# Tuning a nanobody against a helix-turn-helix regulator

The binder covers a largely helical surface of a helix-turn-helix transcriptional regulator from Alcaligenaceae. A tryptophan and several aliphatic side chains form a hydrophobic patch there, bordered by charged residues. Every structure and outcome below is a computer prediction, and none has been measured.

Target sequence: MNPLTDRELDCLSWAAIGKTSWEIGAILGIAERTANFHIHNACRKLQVHGRQAAITAALQAGWLTVEPAPEKTHPPHAADTRTQQRLQGPLPGHRAAAKA

Starting nanobody: EVQLVESGGGLVQPGGSLRLSCAASGGTFSTSTMGWFRQAPGKEREFVAAIDLRYGLTAYADSVKGRFTISADNSKNTAYLQMNSLKPEDTAVYYCAKISSDRPPDWGQGTLVTVSS

Modelled complex:
């Protein structure tokens, strides 16, 4: 049972790829403070401190996916429909947080 | 300077399909976030869809999920909105936006979509 609303999941998904709350607001057509509110509510519902912890918890629970879409082809086809646990890749790839 | 030019709007019957295009010039396309918004007469502009071009993450308004698909072609600096199963309530001027971290969004001039018998 997923305790997060769709807006909370949207905000966490964009935060997971490095967007600030200001950017999330611009992207989703909501105020920055509203994006902050959704992330804060997600933290409370997941009983964690900080948005990175909320992102990690949601990924581990399988409620959030941040892996980029593959090209046009869908190579893994078969596994992506029935056994969903692979989508819950426990730890993110490291792509989003890399700093040059 | 960023310029966004939308195209592909028009008149279509309910149940029909249209594909909108947003050609971008200026600035960096491949690491930006592109969005589609719409404004019906007498209403505020509302979110429709967004795509992050670096990571491919997408988001959709509830009213269009399952019917609209946002995509992009980095080689053409163009974002797309495929609109299927169109309804009269989808009638609006559709705007493309480019969202950056350090400035207000850049907006196109809009393209009109009318869904009517």
């Amino acid at each position: 049972m997923n305790p997060l609303t769709d807006r909370e999941l949207d905000c966490l998904s964009w935060a997971a790829i490095g967007k600030t709350s200001w950017e999330i607001g611009a992207i989703l057509g909501i105020a920055e403070r509203t994006a902050n509110f959704h992330i804060h509510n997600a933290c409370r519902k997941l009983q964690v401190h900080g948005r990175q912890a909320a992102i990690t918890a949601a990924l581990q629970a399988g409620w959030l996916t941040v892996e980029p879409a593959p090209e046009k082809t869908h190579p893994p086809h078969a596994a992506d429909t029935r056994t969903q646990q692979r989508l819950q890749g426990p730890l993110p790839g490291h792509r989003a947080a890399a700093k040059a | 300077e960023v310029q966004l030019v939308e195209s592909g709007g028009g008149l279509v019957q309910p149940g029909g399909s249209l594909r909108l295009s947003c050609a971008a010039s200026g600035g960096t396309f491949s690491t930006s976030t592109m969005g589609w918004f719409r404004q019906a007469p007498g209403k505020e502009r509302e979110f429709v869809a967004a795509i992050d071009l670096r990571y491919g993450l997408t988001a959709y308004a509830d009213s269009v999920k399952g019917r609209f698909t946002i995509s992009a072609d980095n080689s053409k600096n163009t974002a797309y909105l495929q609109m299927n199963s169109l309804k009269p309530e989808d009638t609006a001027v559709y705007y493309c936006a480019k969202i950056s971290s350090d400035r207000p969004p850049d907006w196109g001039q809009g393209t009109l979509v009318t869904v009517s018998s």

Residues are numbered sequentially along each chain, with no antibody numbering scheme. In the starting design, CDR2 covers the target's Trp14 and Ile17, while CDR1, CDR3 and the framework meet the neighbouring helix around the target's Ile27. Each variant is made from the current lead, initially this design, and compared with it. All replacements are in the binder.

1. Thr33→Asn + Arg103→Trp gives a large predicted loss. In the lead, CDR1's Thr33 rests against the target's Trp14 and Ile27 and hydrogen-bonds to its Lys19, while CDR3's Arg103 only grazes the target's Trp22. Asparagine lacks threonine's methyl group and may suit that hydrophobic spot poorly. The variant has no reliable pose, however, so its contacts cannot be inspected.

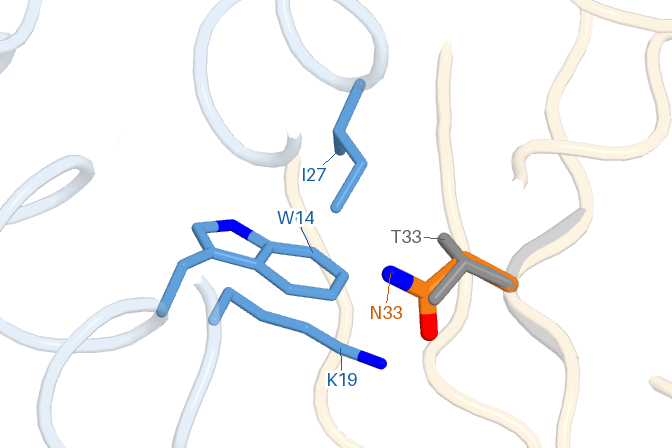
Thr33→Asn overlaid on the lead's pose near target Trp14, Lys19 and Ile27, with the old side chain gray, the new one orange and target residues blue. In every panel, a dashed line is a polar contact in that particular model; the text follows the consensus of the predictions, so the two can differ.

2. Leu57→Tyr + Pro105→Ile brings a predicted loss. CDR2's Leu57 lies against the target's Ser13, Trp14 and Ile17, and tyrosine keeps only the last two. In CDR3, Ile105 presses on the target's Trp22 and Ala26, where proline only brushed Ala26. The pose shifts, and although other contacts form, the binder's Phe47 leaves the target's Leu28 and its Asp52 leaves Trp14. New packing at the edge apparently does not pay for disturbing the centre.

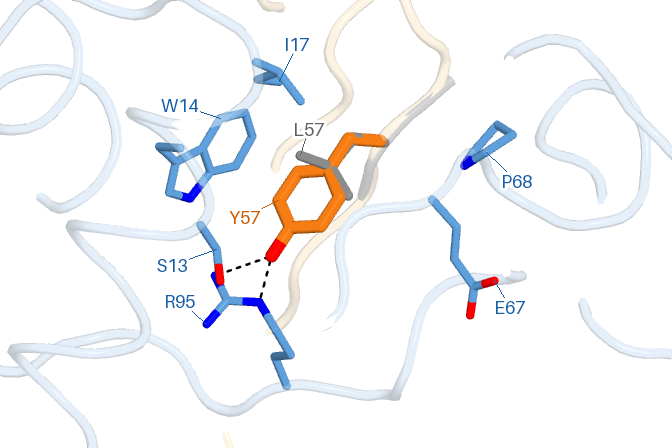
Leu57→Tyr near target Ser13, Trp14 and Ile17, with the earlier binder overlaid on the new pose.

3. With Asp52→Leu + Tyr55→Lys, the predicted loss is large. Both positions are in CDR2 and touch the target's Ile17, and Asp52 also packs against Trp14 and forms a salt bridge with the target's Lys19. No dependable pose emerges. Removing the acid and adding a positive charge nearby plausibly makes this loop a poor partner for Lys19.

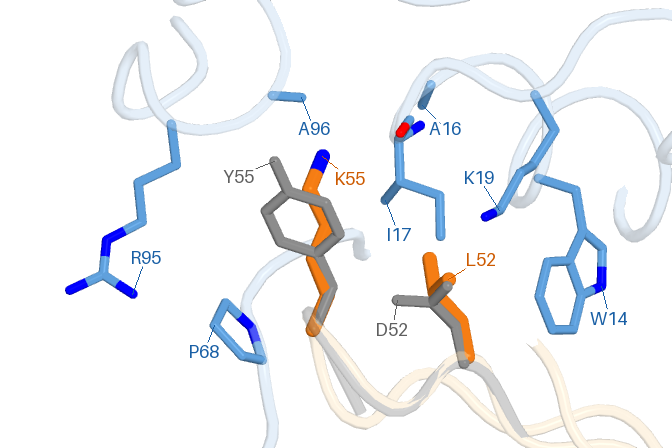
Asp52→Leu + Tyr55→Lys overlaid on the lead's pose near target Trp14, Ile17 and Lys19.

4. Ala50→Val + Tyr55→Val + Leu57→Ala + Thr58→Val, all in CDR2, produces a large predicted loss. Ala50 sits against the target's Trp14, which Thr58 just reaches. Valine at 50 may crowd that ring, while the shorter side chains at 55 and 57 would cover less of the target's Ile17. The complex is too uncertain to check either idea.

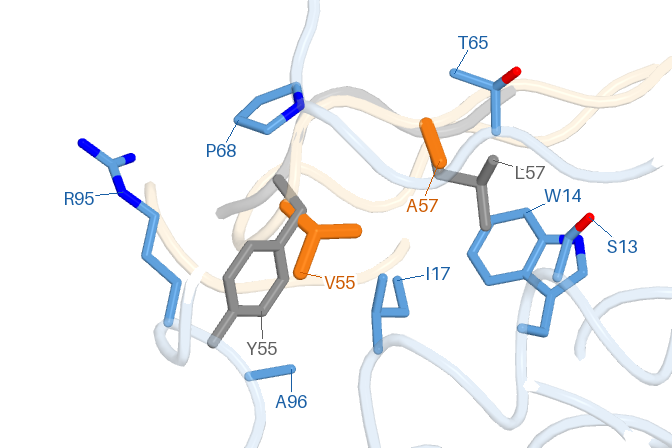
Leu57→Ala + Tyr55→Val overlaid on the lead's pose near target Ser13, Trp14 and Ile17.

5. Thr33→Glu + Ile99→Phe leads to a large predicted loss. CDR3's Ile99 packs against the target's Ala26 and Ile27, and Thr33 shares Ile27 with it. Glutamate could in principle pair with the target's Lys19, but it also brings charge onto a hydrophobic patch, and phenylalanine may be too bulky. The model finds no convincing arrangement.

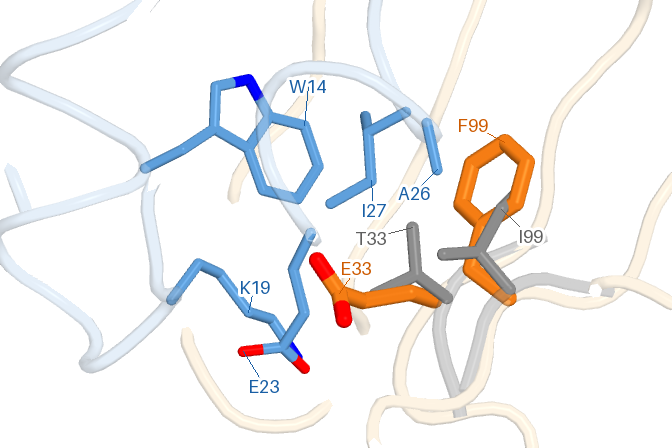
Thr33→Glu + Ile99→Phe overlaid on the lead's pose near target Trp14, Lys19, Ala26 and Ile27.

6. For Tyr55→Leu + Leu57→Phe + Ile99→Phe + Ser101→Leu, the result is a large predicted loss, with no trustworthy pose. The original residues cover the target's Ile17 from CDR2 and its Glu23, Ala26 and Ile27 from CDR3. Every new side chain is hydrophobic, which suggests that the patch needs particular shapes as well as nonpolar surface.

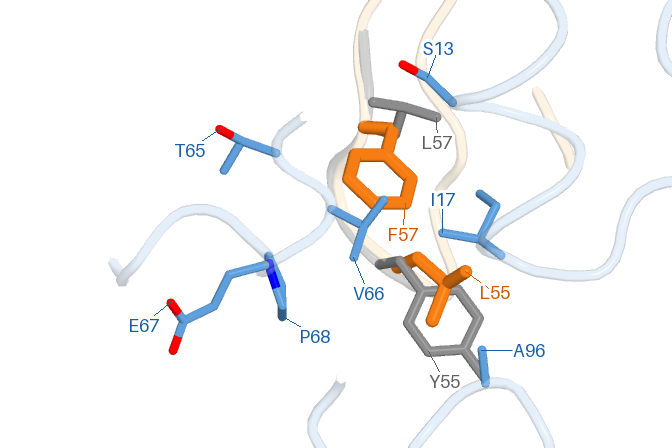
Leu57→Phe + Tyr55→Leu overlaid on the lead's pose near target Ser13 and Ile17.

7. Leu57→Met + Thr58→Pro comes out as a large predicted loss, and the binder's placement is unresolved. Methionine is a fairly mild substitute for the leucine beside the target's Trp14. Proline, though, removes a backbone NH and restricts the chain, so it may distort the strand carrying position 57. The two effects cannot be separated.

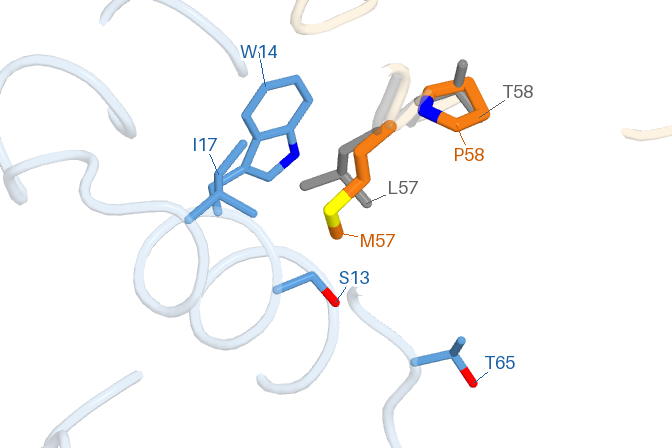
Leu57→Met + Thr58→Pro overlaid on the lead's pose near target Ser13, Trp14 and Ile17.

8. Ile51→Tyr + Pro104→Gln yields a predicted loss. CDR2's position 51 grazes the target's Trp14 before and after, with tyrosine also brushing its His74. CDR3's position 104 makes no lasting contact either way. As the pose shifts, the binder's Ala59 leaves Trp14 and its framework Lys65 loses a salt bridge to the target's Asp6. These indirect changes may outweigh relief from a like-charge pairing between the binder's Asp62 and Asp6.

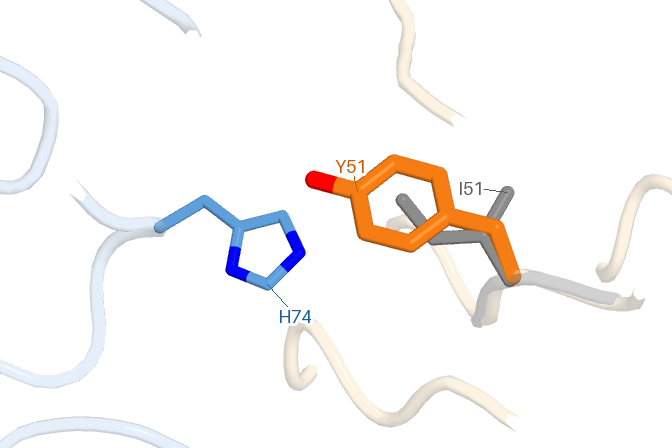
Ile51→Tyr near target His74, with the earlier binder overlaid on the new pose.

9. Thr33→Trp + Tyr55→Met results in a large predicted loss. No firm pose is available, but tryptophan probably needs more room than threonine occupies between the target's Trp14 and Ile27. Methionine also removes the ring that lay against the target's Ile17.

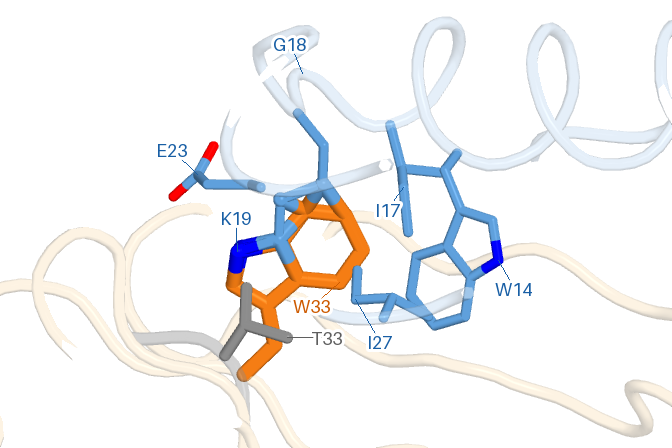
Thr33→Trp near target Trp14, Lys19 and Ile27.

10. Asp52→Asn + Tyr55→Phe + Thr58→Lys + Ser100→Tyr is a large predicted loss, leaving the pose undetermined. Asparagine keeps aspartate's size but cannot form the salt bridge to the target's Lys19. That is one candidate cause among several: position 55 loses its hydroxyl, 58 gains a charge, and CDR3's Ser100, which skims the target's Trp22 and Glu23, becomes much larger.

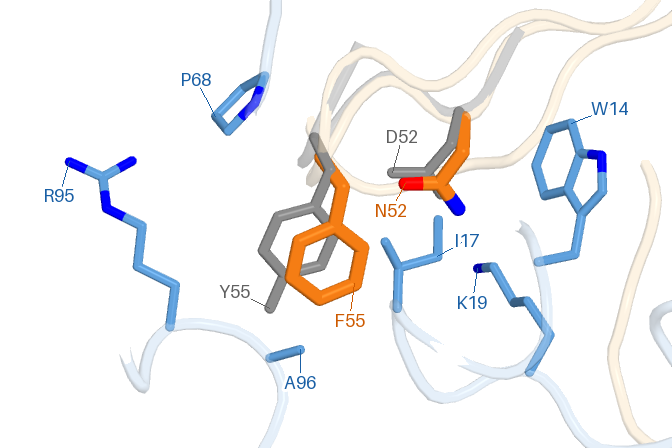
Tyr55→Phe + Asp52→Asn overlaid on the lead's pose near target Trp14, Ile17 and Lys19.

11. Thr33→Ile + Ile51→Pro gives a large predicted loss. Isoleucine preserves threonine's branching but is larger and has no hydroxyl to offer the target's Lys19. Proline may disrupt the strand between the binder's Ala50 and Asp52, both of which touch the target's Trp14. With no credible pose, either could be responsible.

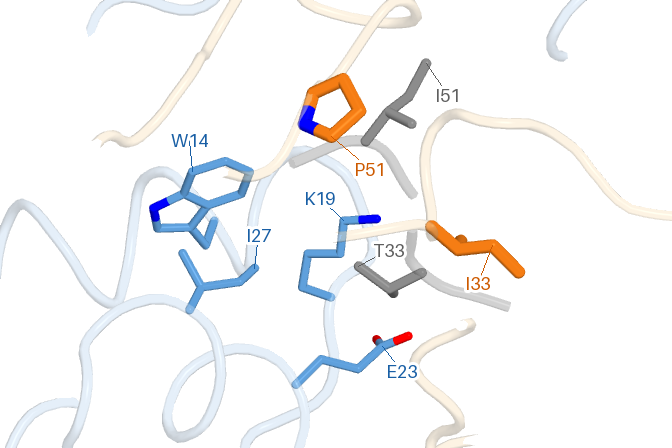
Thr33→Ile + Ile51→Pro near target Trp14, Lys19 and Ile27.

12. A large predicted loss follows Ala50→Val + Ile51→Tyr + Ile99→Val + Arg103→Leu. The first two add bulk near the target's Trp14, valine at 99 shortens the reach toward its Ala26 and Ile27, and leucine removes a peripheral charge. The model cannot place this binder reliably, so the cause stays open.

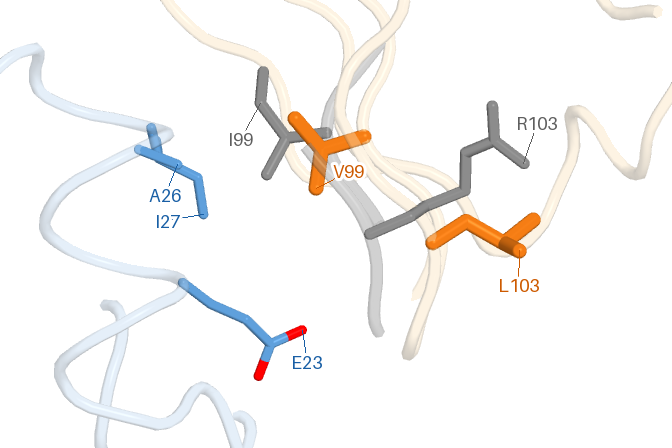
Ile99→Val + Arg103→Leu overlaid on the lead's pose near target Glu23, Ala26 and Ile27.

13. Ile51→Pro + Leu57→Asn also registers a large predicted loss, without a usable pose. Asparagine is close to leucine in size, but burying its amide against the target's Trp14 and Ile17 would likely be costly. The proline may again strain the backbone.

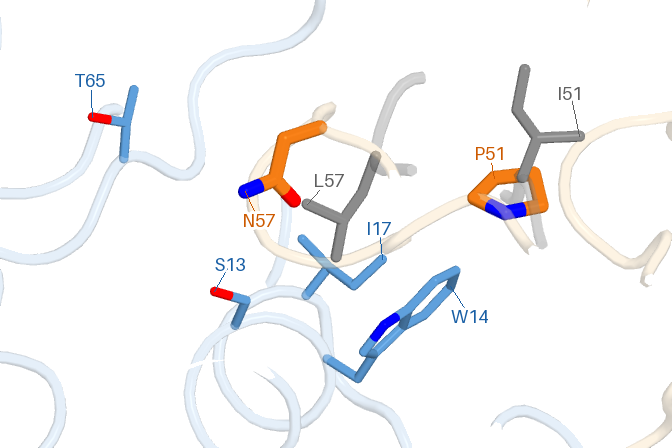
Leu57→Asn + Ile51→Pro overlaid on the lead's pose near target Ser13, Trp14 and Ile17.

14. Arg54→Ile + Gly56→Arg brings a predicted gain and becomes the current lead. Neither CDR2 position holds a persistent contact with the target, before or after. The pair moves a positive charge along the loop and the pose shifts, but the contacts do not explain the improvement.

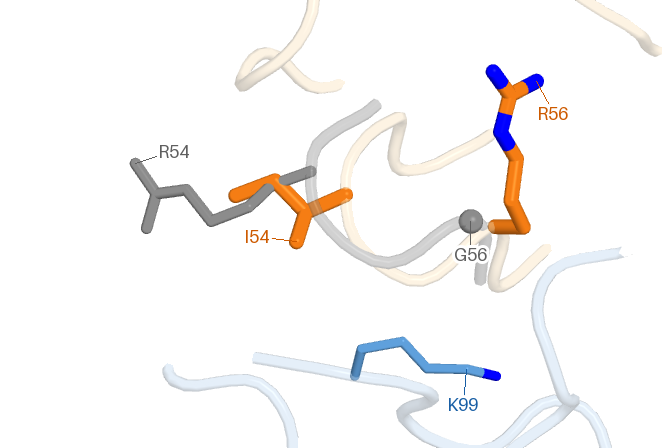
Arg54→Ile + Gly56→Arg, with target Lys99 drawn.

15. Asp52→Tyr + Tyr55→Phe + Thr58→Ile + Ser101→Leu shows a large predicted loss against the new lead, and no pose is well supported. A bulky ring replaces the acid paired with the target's Lys19, and leucine puts a nonpolar group near its Glu23. Every variant that removes the charge at 52 has lost ground, though each also changes Tyr55.

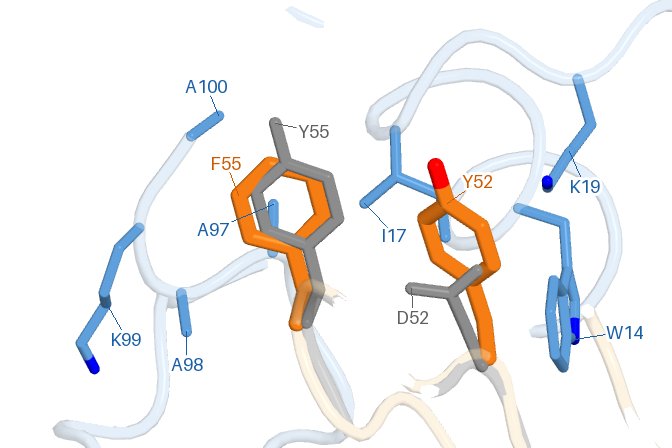
Tyr55→Phe + Asp52→Tyr overlaid on the lead's pose near target Trp14, Ile17 and Lys19.

16. Ile51→Met + Asp52→Glu + Leu53→Val + Ile54→Gly delivers a predicted gain, and all four are carried forward. Glu52 keeps the salt bridge to the target's Lys19 and the packing on its Trp14 and Ile17, while Met51 still only grazes Trp14. The pose shifts, the binder's Ala59 leaves Trp14, and CDR2 engages a target loop. Val53 brushes the target's Ala69, and Gly54 forms a backbone-to-backbone hydrogen bond with it. The inherited Arg56 now packs against the target's Glu67, adding a salt bridge and another backbone hydrogen bond. Glycine's flexibility may permit this pairing, although no replacement is tested alone.

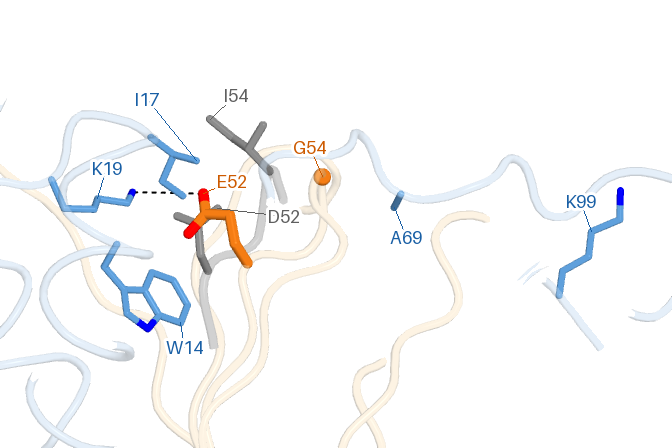
Asp52→Glu + Ile54→Gly near target Trp14, Ile17, Lys19 and Ala69.

17. Leu57→Ile + Ser101→Gly makes a predicted gain and takes over as the current lead. Isoleucine retains leucine's contacts with the target's Ser13, Trp14 and Ile17. Gly101 only skims the target's Trp22 and Glu23, where serine packed against Glu23. Elsewhere, the binder's Glu52 gains a hydrogen bond to Trp14 and its Ala59 returns to that ring, while Thr33 loses its bond to the target's Lys19. A better fit around Trp14 is a plausible explanation, and either replacement could contribute.

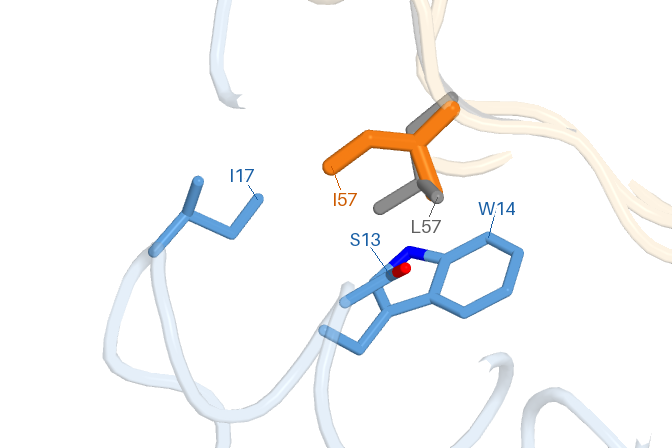
Leu57→Ile near target Ser13, Trp14 and Ile17.

This last lead is the best design overall, combining variants 14, 16 and 17. It shows a large predicted gain over the start, and its interface is modelled with confidence.

Final nanobody: EVQLVESGGGLVQPGGSLRLSCAASGGTFSTSTMGWFRQAPGKEREFVAAMEVGYRITAYADSVKGRFTISADNSKNTAYLQMNSLKPEDTAVYYCAKISGDRPPDWGQGTLVTVSS

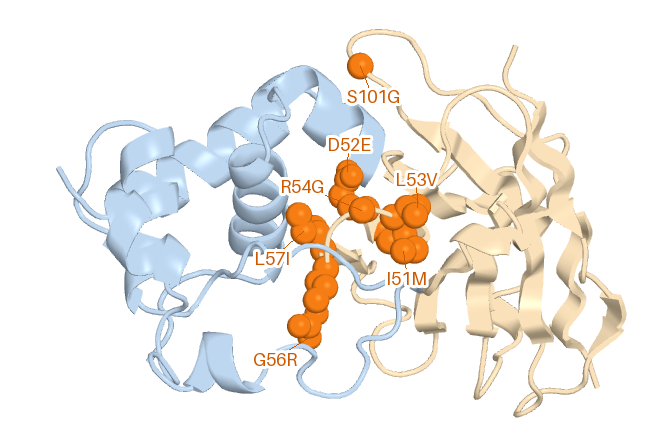
The final complex, with the target pale blue, the binder pale orange and side chains that differ from the start shown as orange spheres.

The predictions favor a binder that fits closely around the target's Trp14 and Ile17, using small alanines at 50 and 59, tyrosine at 55 and a branched aliphatic side chain at 57. They favor an acid at 52, which pairs with the target's Lys19 in earlier leads and hydrogen-bonds to Trp14 in the final design. Glycine at 54 and arginine at 56 extend the interface to the target's Ala69 and Glu67. The binder's Thr33 and Ile99 cover the target's Ile27, framework Phe47 and Phe37 meet its Leu28 and Gly29, and framework Lys65 and Asp62 pair with its Asp6 and Arg7.

The predictions disfavor replacing Thr33, Tyr55 or Ile99, enlarging Ala50, removing the charge at 52, placing aromatic or polar side chains at 57, and putting proline at 51 or 58. Because every variant combines replacements, these preferences remain inferences about the individual positions.